Engineer: Which surface of the target does this antibody Fv cover?

Analyst: Mainly one helix, acidic at its start and rich in alanine farther along, plus the loop leading into it. The target is the N-acetyltransferase domain of mycothiol acetyltransferase from Nocardia farcinica. All structures and binding outcomes here are computed predictions, not measurements.

Engineer: The target sequence is: ITVRWTQRLDGETADAVRELLAAASAADGVAPVSEQAVLSLGEPGAARHLLAEHDGELAGYANLVPAHGDHPAMAEAAVAPARRGRGIGTALVREALAAGGADARVWAHGDRPAAKAVAARLGLRTARELWQMRRSLA

The starting design is: VH: QVQLQESGPGLVKPSETLSLTCTVSGFSVSSEGWHWVRQAPGKGLEWLGVIYGPTMTSYNTPFTSRLTISVDTSKNQFSLKLSSVTAADTAVYYCARFPSPGKYHWGQGTLVTVSS VL: EIVLTQSPDFQSVTPKEKVTITCRASQSVDTSLHWYQQKPDQSPKLLIKHGSTLESGIPSRFSGSGSGTDFTLTINSLEAEDAATYYCQQHFSQPYTFGQGTKLEIK

Computed backbone of the complex, before any changes:
């Protein structure tokens, strides 16, 4: 597993991330990251992008918005459904929390059993752990 | 091996809707980005737009009001609809997949003529 | 939108000569610029990716160089089969765009 940060994605890499997010959405039945995270793929801004590769292929993605004003750093992560269960989610969350600092938070939008396993492996507490934010009941 | 095949009417009347379908084999239409590109006779290539999964689309600026790209996961197809066509929309239309280097695949292209 | 301007629009060339085609982007595309060859009634064929990487199966007489805004496609010893229209394309940001094309003909 190889992870790398970038501030800006070229179009080909952004397309690969969009494809990963589409596959995750199809598998989980919910969007894996916020709409703002998706928009940030095409526009430079405050967000940082973490790419995880496995066997030379994109296997995971994390979005990190640094702390600003009263807001802690916030990360959102997704793992390609075909690549899950291989420690990629743990690697993404570890790197995002290291970059985001002491008060950083991470969202888990889908794949809740995997999110709980990652939190347990990393010793995360609820205030700094994964939770669901995009649930809206009609 | 990934294959892309365009299909649809070769003749469309002005003011009507141009409708094309691309049949995909080798990849799931719901897990990739699927592009439409066109080329008017004697002219250059023009990127029209892309769809990722059933709802994530991006269209080239001149087409935002007239273009719809959609997927049909049950048939593993994606489609293009271009409304209110004129003679300027006469072109060879290509479906394509090119999310990253080494993944560039083009259909054969299909000529659509807009004429009364 | 990133505009790609190719030069020349048209060139009539003698076999075995060196041909140079340029592509200028209206803003930086880093190395996300690709070159295509298109013959009549065919879909475009990828020649060079990321400014300089030769696609598998493409003859070594084709080469590419550049980054940022200025890119060059070179054919070092033109062959008759190289008569075609050549396009650059940026894949740096949507909307993706193509250059207007350069048509090469054999004298």
């Amino acid at each position: 597993i190889t992870v790398r940060w970038t501030q800006r994605l070229d179009g080909e890499t952004a397309d690969a991330v969009r494809e990963l997010l589409a596959a995750a959405s199809a598998a989980d039945g919910v969007a894996p990251v916020s709409e703002q995270a998706v928009l940030s793929l095409g526009e430079p801004g405050a967000a940082r992008h973490l790419l995880a590769e496995h066997d030379g292929e994109l296997a995971g993605y994390a979005n990190l918005v640094p702390a600003h004003g009263d807001h802690p750093a916030m990360a959102e992560a997704a793992v390609a459904p075909a690549r899950r269960g291989r420690g990629i989610g743990t690697a993404l969350v570890r790197e995002a929390l290291a970059a985001g600092g002491a008060d950083a938070r991470v969202w888990a939008h889908g794949d809740r059993p995997a999110a709980k396993a990652v939190a347990a492996r990393l010793g995360l507490r609820t205030a700094r752990e994964l939770w669901q934010m995009r649930r809206s009941l009609a | 091996q990934v294959q892309l095949q365009e299909s649809g009417p070769g003749l469309v009347k002005p003011s009507e809707t141009l409708s094309l379908t691309c049949t995909v084999s080798g990849f799931s239409v719901s897990s990739e980005g699927w592009h439409w590109v066109r080329q008017a006779p004697g002219k250059g290539l023009e990127w029209l737009g892309v769809i990722y999964g059933p709802t994530m689309t991006s269209y080239n600026t001149p087409f935002t009001s007239r273009l719809t790209i959609s997927v049909d996961t049950s048939k593993n197809q994606f489609s293009l609809k271009l409304s209110s066509v004129t003679a300027a929309d006469t072109a060879v239309y290509y479906c394509a997949r090119f999310p990253s280097p080494g993944k560039y695949h083009w259909g054969q292209g299909t000529l659509v003529t807009v004429s009364s | 939108e990133i505009v790609l301007t190719q030069s020349p629009d048209f060139q009539s060339v003698t076999p075995k000569e060196k041909v140079t085609i340029t592509c200028r982007a209206s803003q930086s595309v880093d190395t996300s610029l690709h070159w295509y060859q298109q013959k009549p009634d065919q879909s475009p064929k990828l020649l060079i990716k990321h400014g300089s990487t030769l696609e598998s199966g493409i003859p070594s007489r084709f080469s590419g160089s550049g980054s940022g805004t200025d890119f060059t496609l070179t054919i070092n010893s033109l062959e008759a089969e190289d008569a075609a229209t050549y396009y650059c394309q940026q894949h740096f940001s949507q909307p993706y765009t193509f250059g207007q094309g350069t048509k090469l003909e054999i004298k």

Numbering runs sequentially along each chain. Binder residues are marked heavy or light, and the rest belong to the target. What does heavy M56L do?

Analyst: The mutant is less likely to bind, by the model. Heavy M56 in CDR-H2 rests against R18. With leucine there is no reliable pose, so contacts cannot explain the loss. The start remains the current lead.

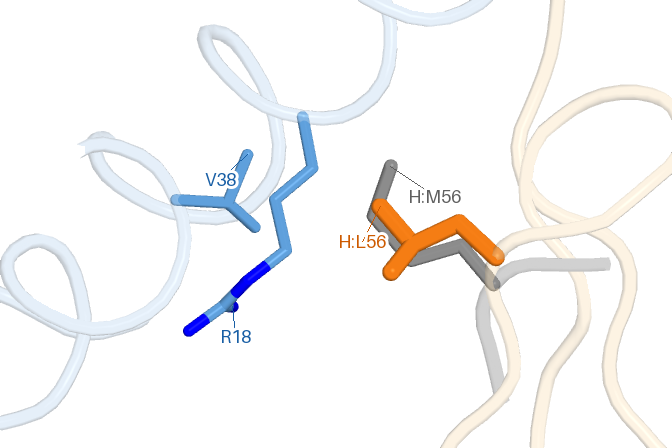
Heavy M56L near target R18 and V38, with the old side chain gray, the new one orange and target residues blue. Only one of the repeated predictions is pictured each time, with dashes for its possible hydrogen bonds; the discussion ignores those that don't recur across predictions.

Engineer: And heavy M56V/light H91P?

Analyst: The model makes binding far less likely. Light H91 in CDR-L3 hydrogen-bonds to D15 and, backbone to backbone, to G11 and E12. Proline could distort that arrangement, but the mutant's structure is uncertain, and the heavy edit may share the blame.

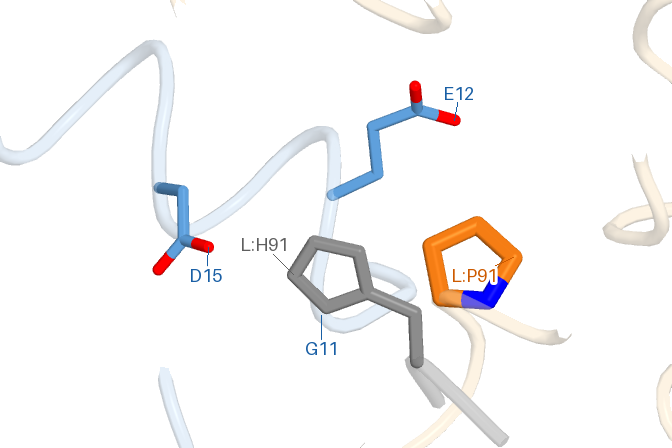
Light H91P with target G11, E12 and D15.

Engineer: What about heavy Y52F?

Analyst: It is far more likely to bind, by the model, and becomes the current lead. This CDR-H2 ring gives up its hydrogen bond to D15 but still lies against D15, R18 and E19, while heavy M56 gains L21 and A22. Removing the hydroxyl may let the loop settle better against the helix.

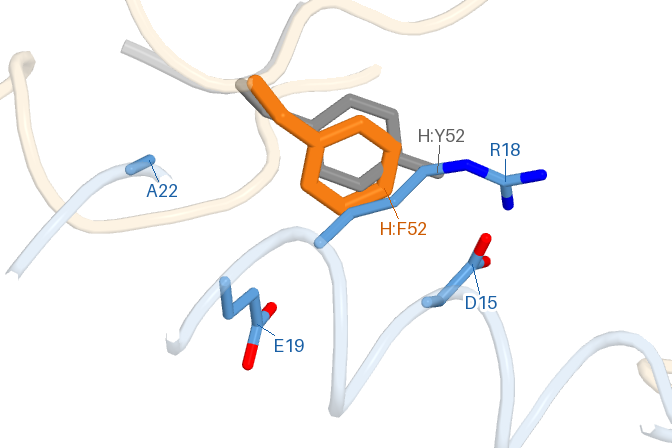
Heavy Y52F with target D15, R18, E19 and A22.

Engineer: How does light Q94W fare?

Analyst: Binding is predicted to be less likely. The CDR-L3 glutamine only grazes D15 and R18 in the current lead. Tryptophan leans on R18, and light H50 gains packing with E12, so the contacts leave the decline unexplained.

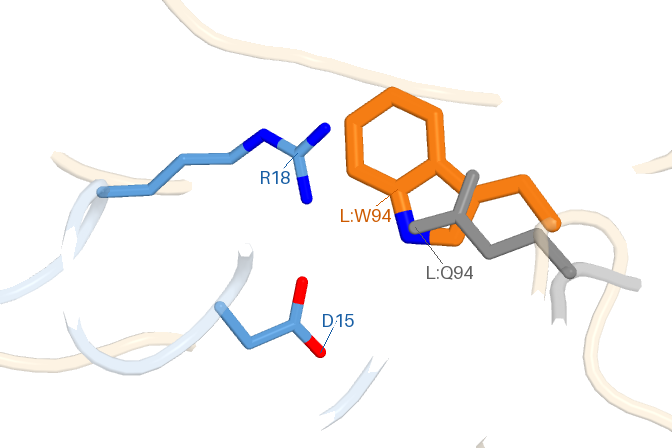
Light Q94W beside target D15 and R18.

Engineer: What happens with heavy S31N/F52Y?

Analyst: That pair is far less likely to bind, by the model. Heavy S31 in CDR-H1 sits against A23, and heavy F52 against the middle of the helix. Neither replacement can be placed reliably, and their effects cannot be separated.

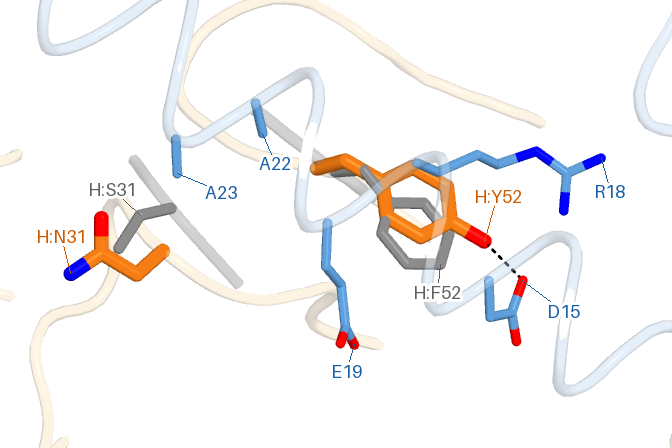
Heavy S31N/F52Y with target D15, R18, E19, A22 and A23.

Engineer: And heavy S30T/M56I?

Analyst: The modelled chance of binding falls. At heavy position 30, either residue just brushes A22, A23 and A26. Heavy I56 keeps R18 and V38 but loses L21 and A22. A branched side chain may lack methionine's reach, though this mutant does not isolate that edit.

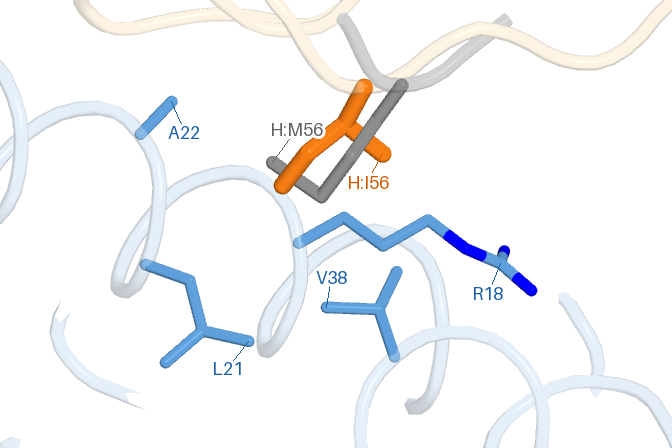
Heavy M56I among target R18, L21, A22 and V38.

Engineer: What of heavy S31R/F52Y?

Analyst: By the model, it is far less likely to bind. Arginine trades packing on A23 for glancing contact with E19 and A23. Tyrosine regains the D15 hydrogen bond, while heavy M56 loses L21 and A22. That fits the hydroxyl disturbing nearby packing, although arginine may also contribute.

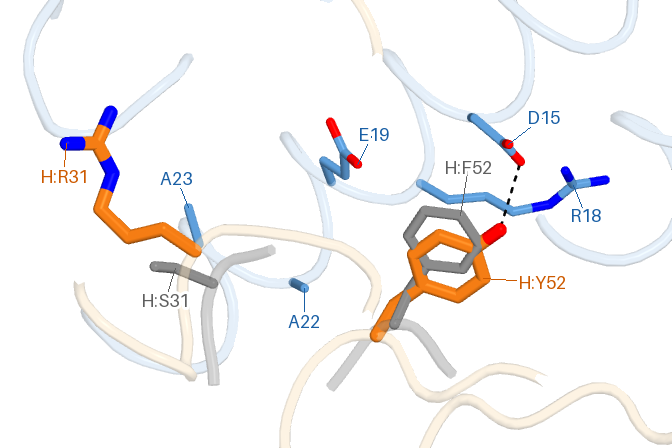
Heavy S31R/F52Y with target D15, R18, E19, A22 and A23.

Engineer: How about heavy F52W?

Analyst: The model rates it less likely to bind. Tryptophan covers D15, R18 and E19 as phenylalanine does, but heavy M56 loses L21. The larger ring may crowd its neighbour.

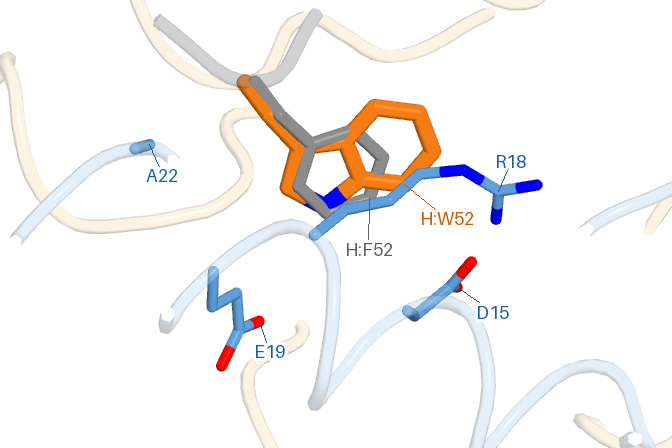
Heavy F52W against target D15, R18, E19 and A22.

Engineer: What does light H91K do?

Analyst: This mutant is more likely to bind, by the model, so the edit joins heavy Y52F in the current lead. Lysine gives up histidine's hydrogen bond to D15, forms a salt bridge with E12, and makes backbone bonds to G11 as well as E12. The charge pairing plausibly outweighs the hydrogen bonds lost from heavy G33 to E19 and light H50 to E12.

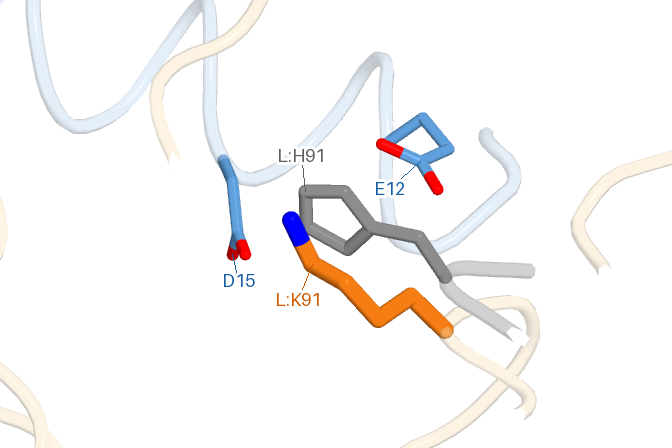
Light H91K beside target E12 and D15.

Engineer: And heavy S30L?

Analyst: It comes out less likely to bind in the prediction. Serine skims A22 and A26, whereas leucine packs against A26. The contacts do not show why that fares worse.

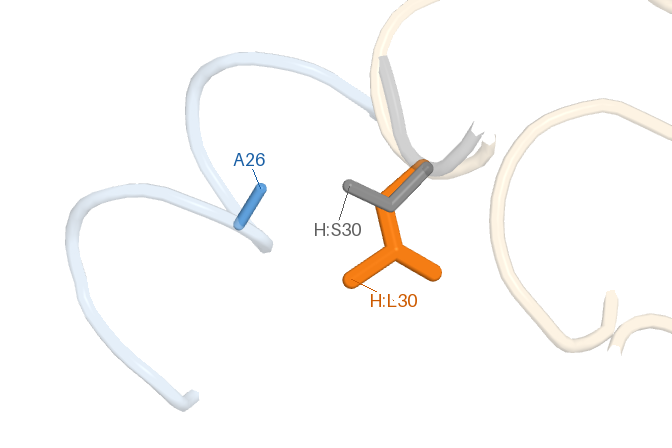
Heavy S30L near target A26.

Engineer: What about heavy F52Y/light F92N?

Analyst: Binding is about as likely as before, by the model, and the current lead stays. Tyrosine again bonds to D15. Light N92 loses phenylalanine's packing on D10 but still hydrogen-bonds to the G11 backbone. Heavy S100 and light S32 gain bonds to E12, while light K91 loses its backbone bond there and light Y96 its packing on D15. Gains and losses may cancel.

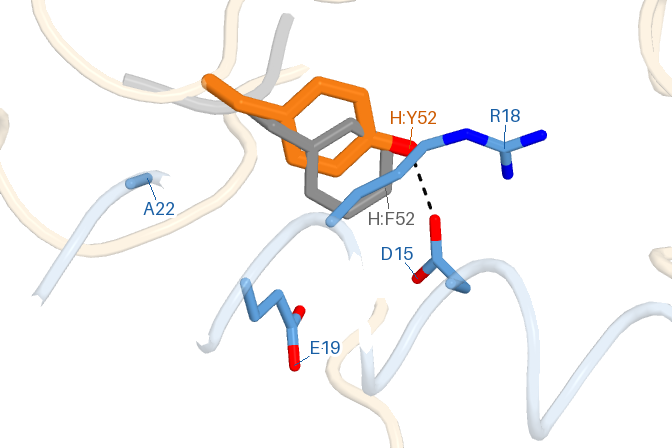
Heavy F52Y with target D15, R18, E19 and A22.

Engineer: How does heavy Y104V fare?

Analyst: The predicted likelihood of binding is essentially unchanged, and the edit is not kept. This CDR-H3 tyrosine hardly reaches E12, and valine makes no consistent contact, so the position seems to contribute little in this design.

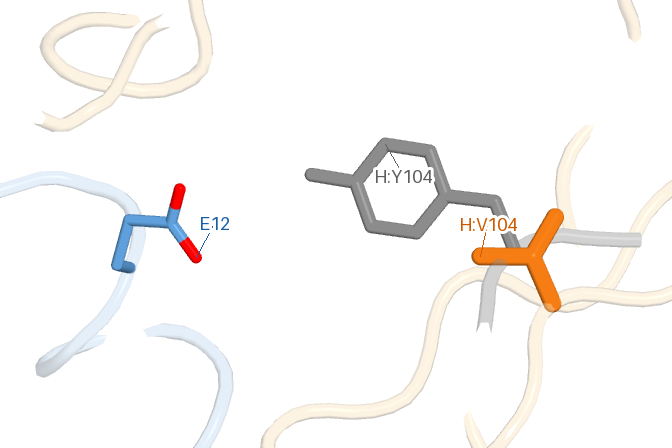
Heavy Y104V near target E12.

Engineer: And heavy F52Y alone?

Analyst: Far less likely to bind, by the model. The D15 hydrogen bond returns, heavy S100 bonds to E12 and light K91 pairs with D15, yet heavy M56 comes off R18. The hydroxyl may cost more in packing than the polar contacts repay. That penalty depends on context, since adding light F92N appears to offset it.

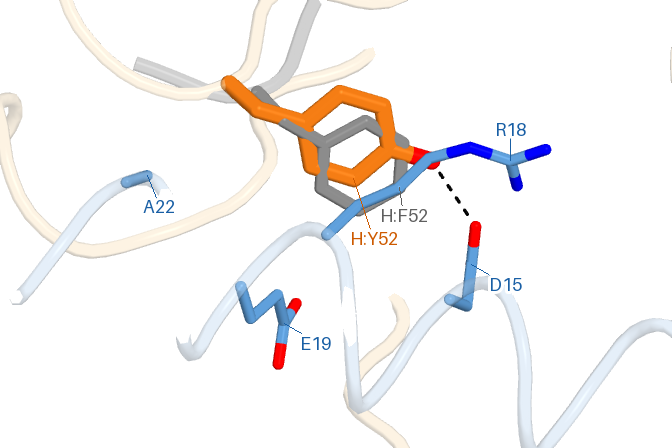
Heavy F52Y against target D15, R18, E19 and A22.

Engineer: What happens with heavy E32G/S100Y?

Analyst: The model finds it more likely to bind, and both edits enter the current lead. Glycine in CDR-H1 removes a negative charge close to E19. In CDR-H3, tyrosine packs against E12, which serine only grazed. Heavy G33 recovers its backbone bond to E19, heavy R97 forms a salt bridge with E19, and heavy Y104 hydrogen-bonds to E12. Reduced repulsion and added packing are both plausible causes, but neither edit is tested alone.

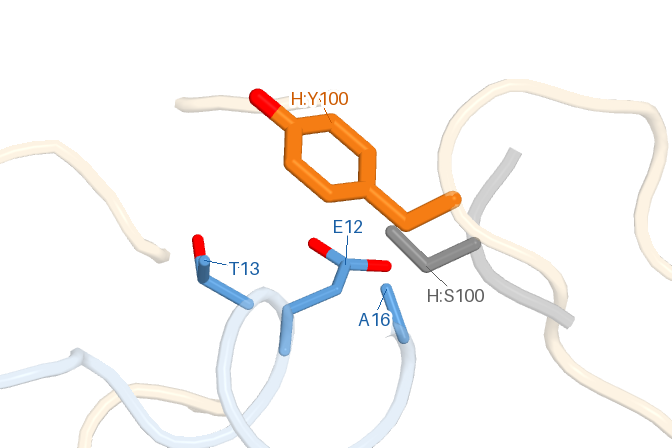
Heavy S100Y with target E12, T13 and A16.

Engineer: And heavy F52Y/light K91G?

Analyst: That mutant is far less likely to bind, by the model. Glycine keeps the backbone bonds to G11 and E12 but loses lysine's packing and salt bridge with E12. Tyrosine bonds to D15 and leaves E19, while heavy M56 loses A22 and V38, and heavy P101 loses E57. A new bond from heavy Y100 to E53 apparently cannot compensate. Either edit, or both, could be responsible.

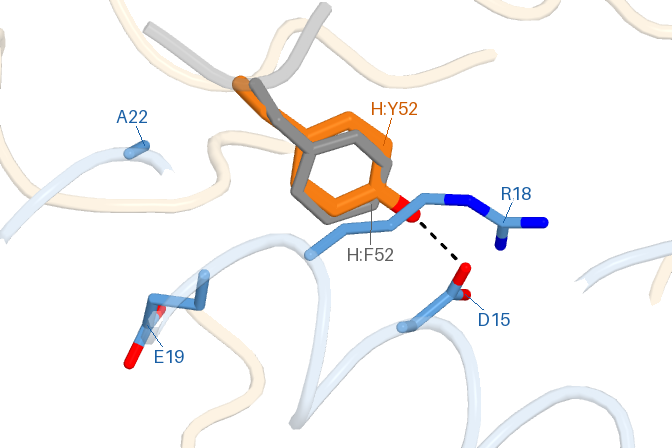
Heavy F52Y beside target D15, R18, E19 and A22.

Engineer: Which design ranks best overall?

Analyst: The one carrying heavy E32G/Y52F/S100Y and light H91K. By the model, it is far more likely to bind than the start, and its interface is confidently predicted.

Its sequence is: VH: QVQLQESGPGLVKPSETLSLTCTVSGFSVSSGGWHWVRQAPGKGLEWLGVIFGPTMTSYNTPFTSRLTISVDTSKNQFSLKLSSVTAADTAVYYCARFPYPGKYHWGQGTLVTVSS VL: EIVLTQSPDFQSVTPKEKVTITCRASQSVDTSLHWYQQKPDQSPKLLIKHGSTLESGIPSRFSGSGSGTDFTLTINSLEAEDAATYYCQQKFSQPYTFGQGTKLEIK

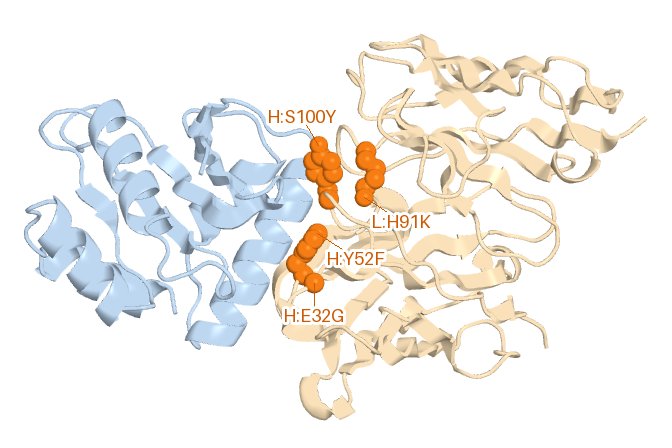
The whole final complex, with the target pale blue, the binder pale orange and side chains that differ from the start as orange spheres.

Engineer: So what does this target want from a binder?

Analyst: The predictions favor positive charges and hydrogen-bond donors facing its acidic residues. Light K91 pairs with E12, supported by light H34, light H50, heavy Y100 and heavy Y104. Heavy R97 and the heavy G33 backbone meet E19, with an uncharged residue at heavy position 32. Light S32, light F92 and light Y96 hold the stretch from R8 to D15.

Farther along the helix, they favor nonpolar side chains of a particular shape: phenylalanine at heavy position 52, across D15, R18 and E19, and flexible methionine at heavy position 56, reaching R18, L21, A22 and V38.

They disfavor tryptophan and, in most settings, tyrosine at heavy position 52, along with extra bulk at heavy position 30 or light position 94. Branched residues at heavy position 56, larger ones at heavy position 31, and proline or glycine at light position 91 also look unfavorable, though mostly from combined edits. An added contact does not by itself improve predicted binding, so judge each edit by what its neighbours keep as well.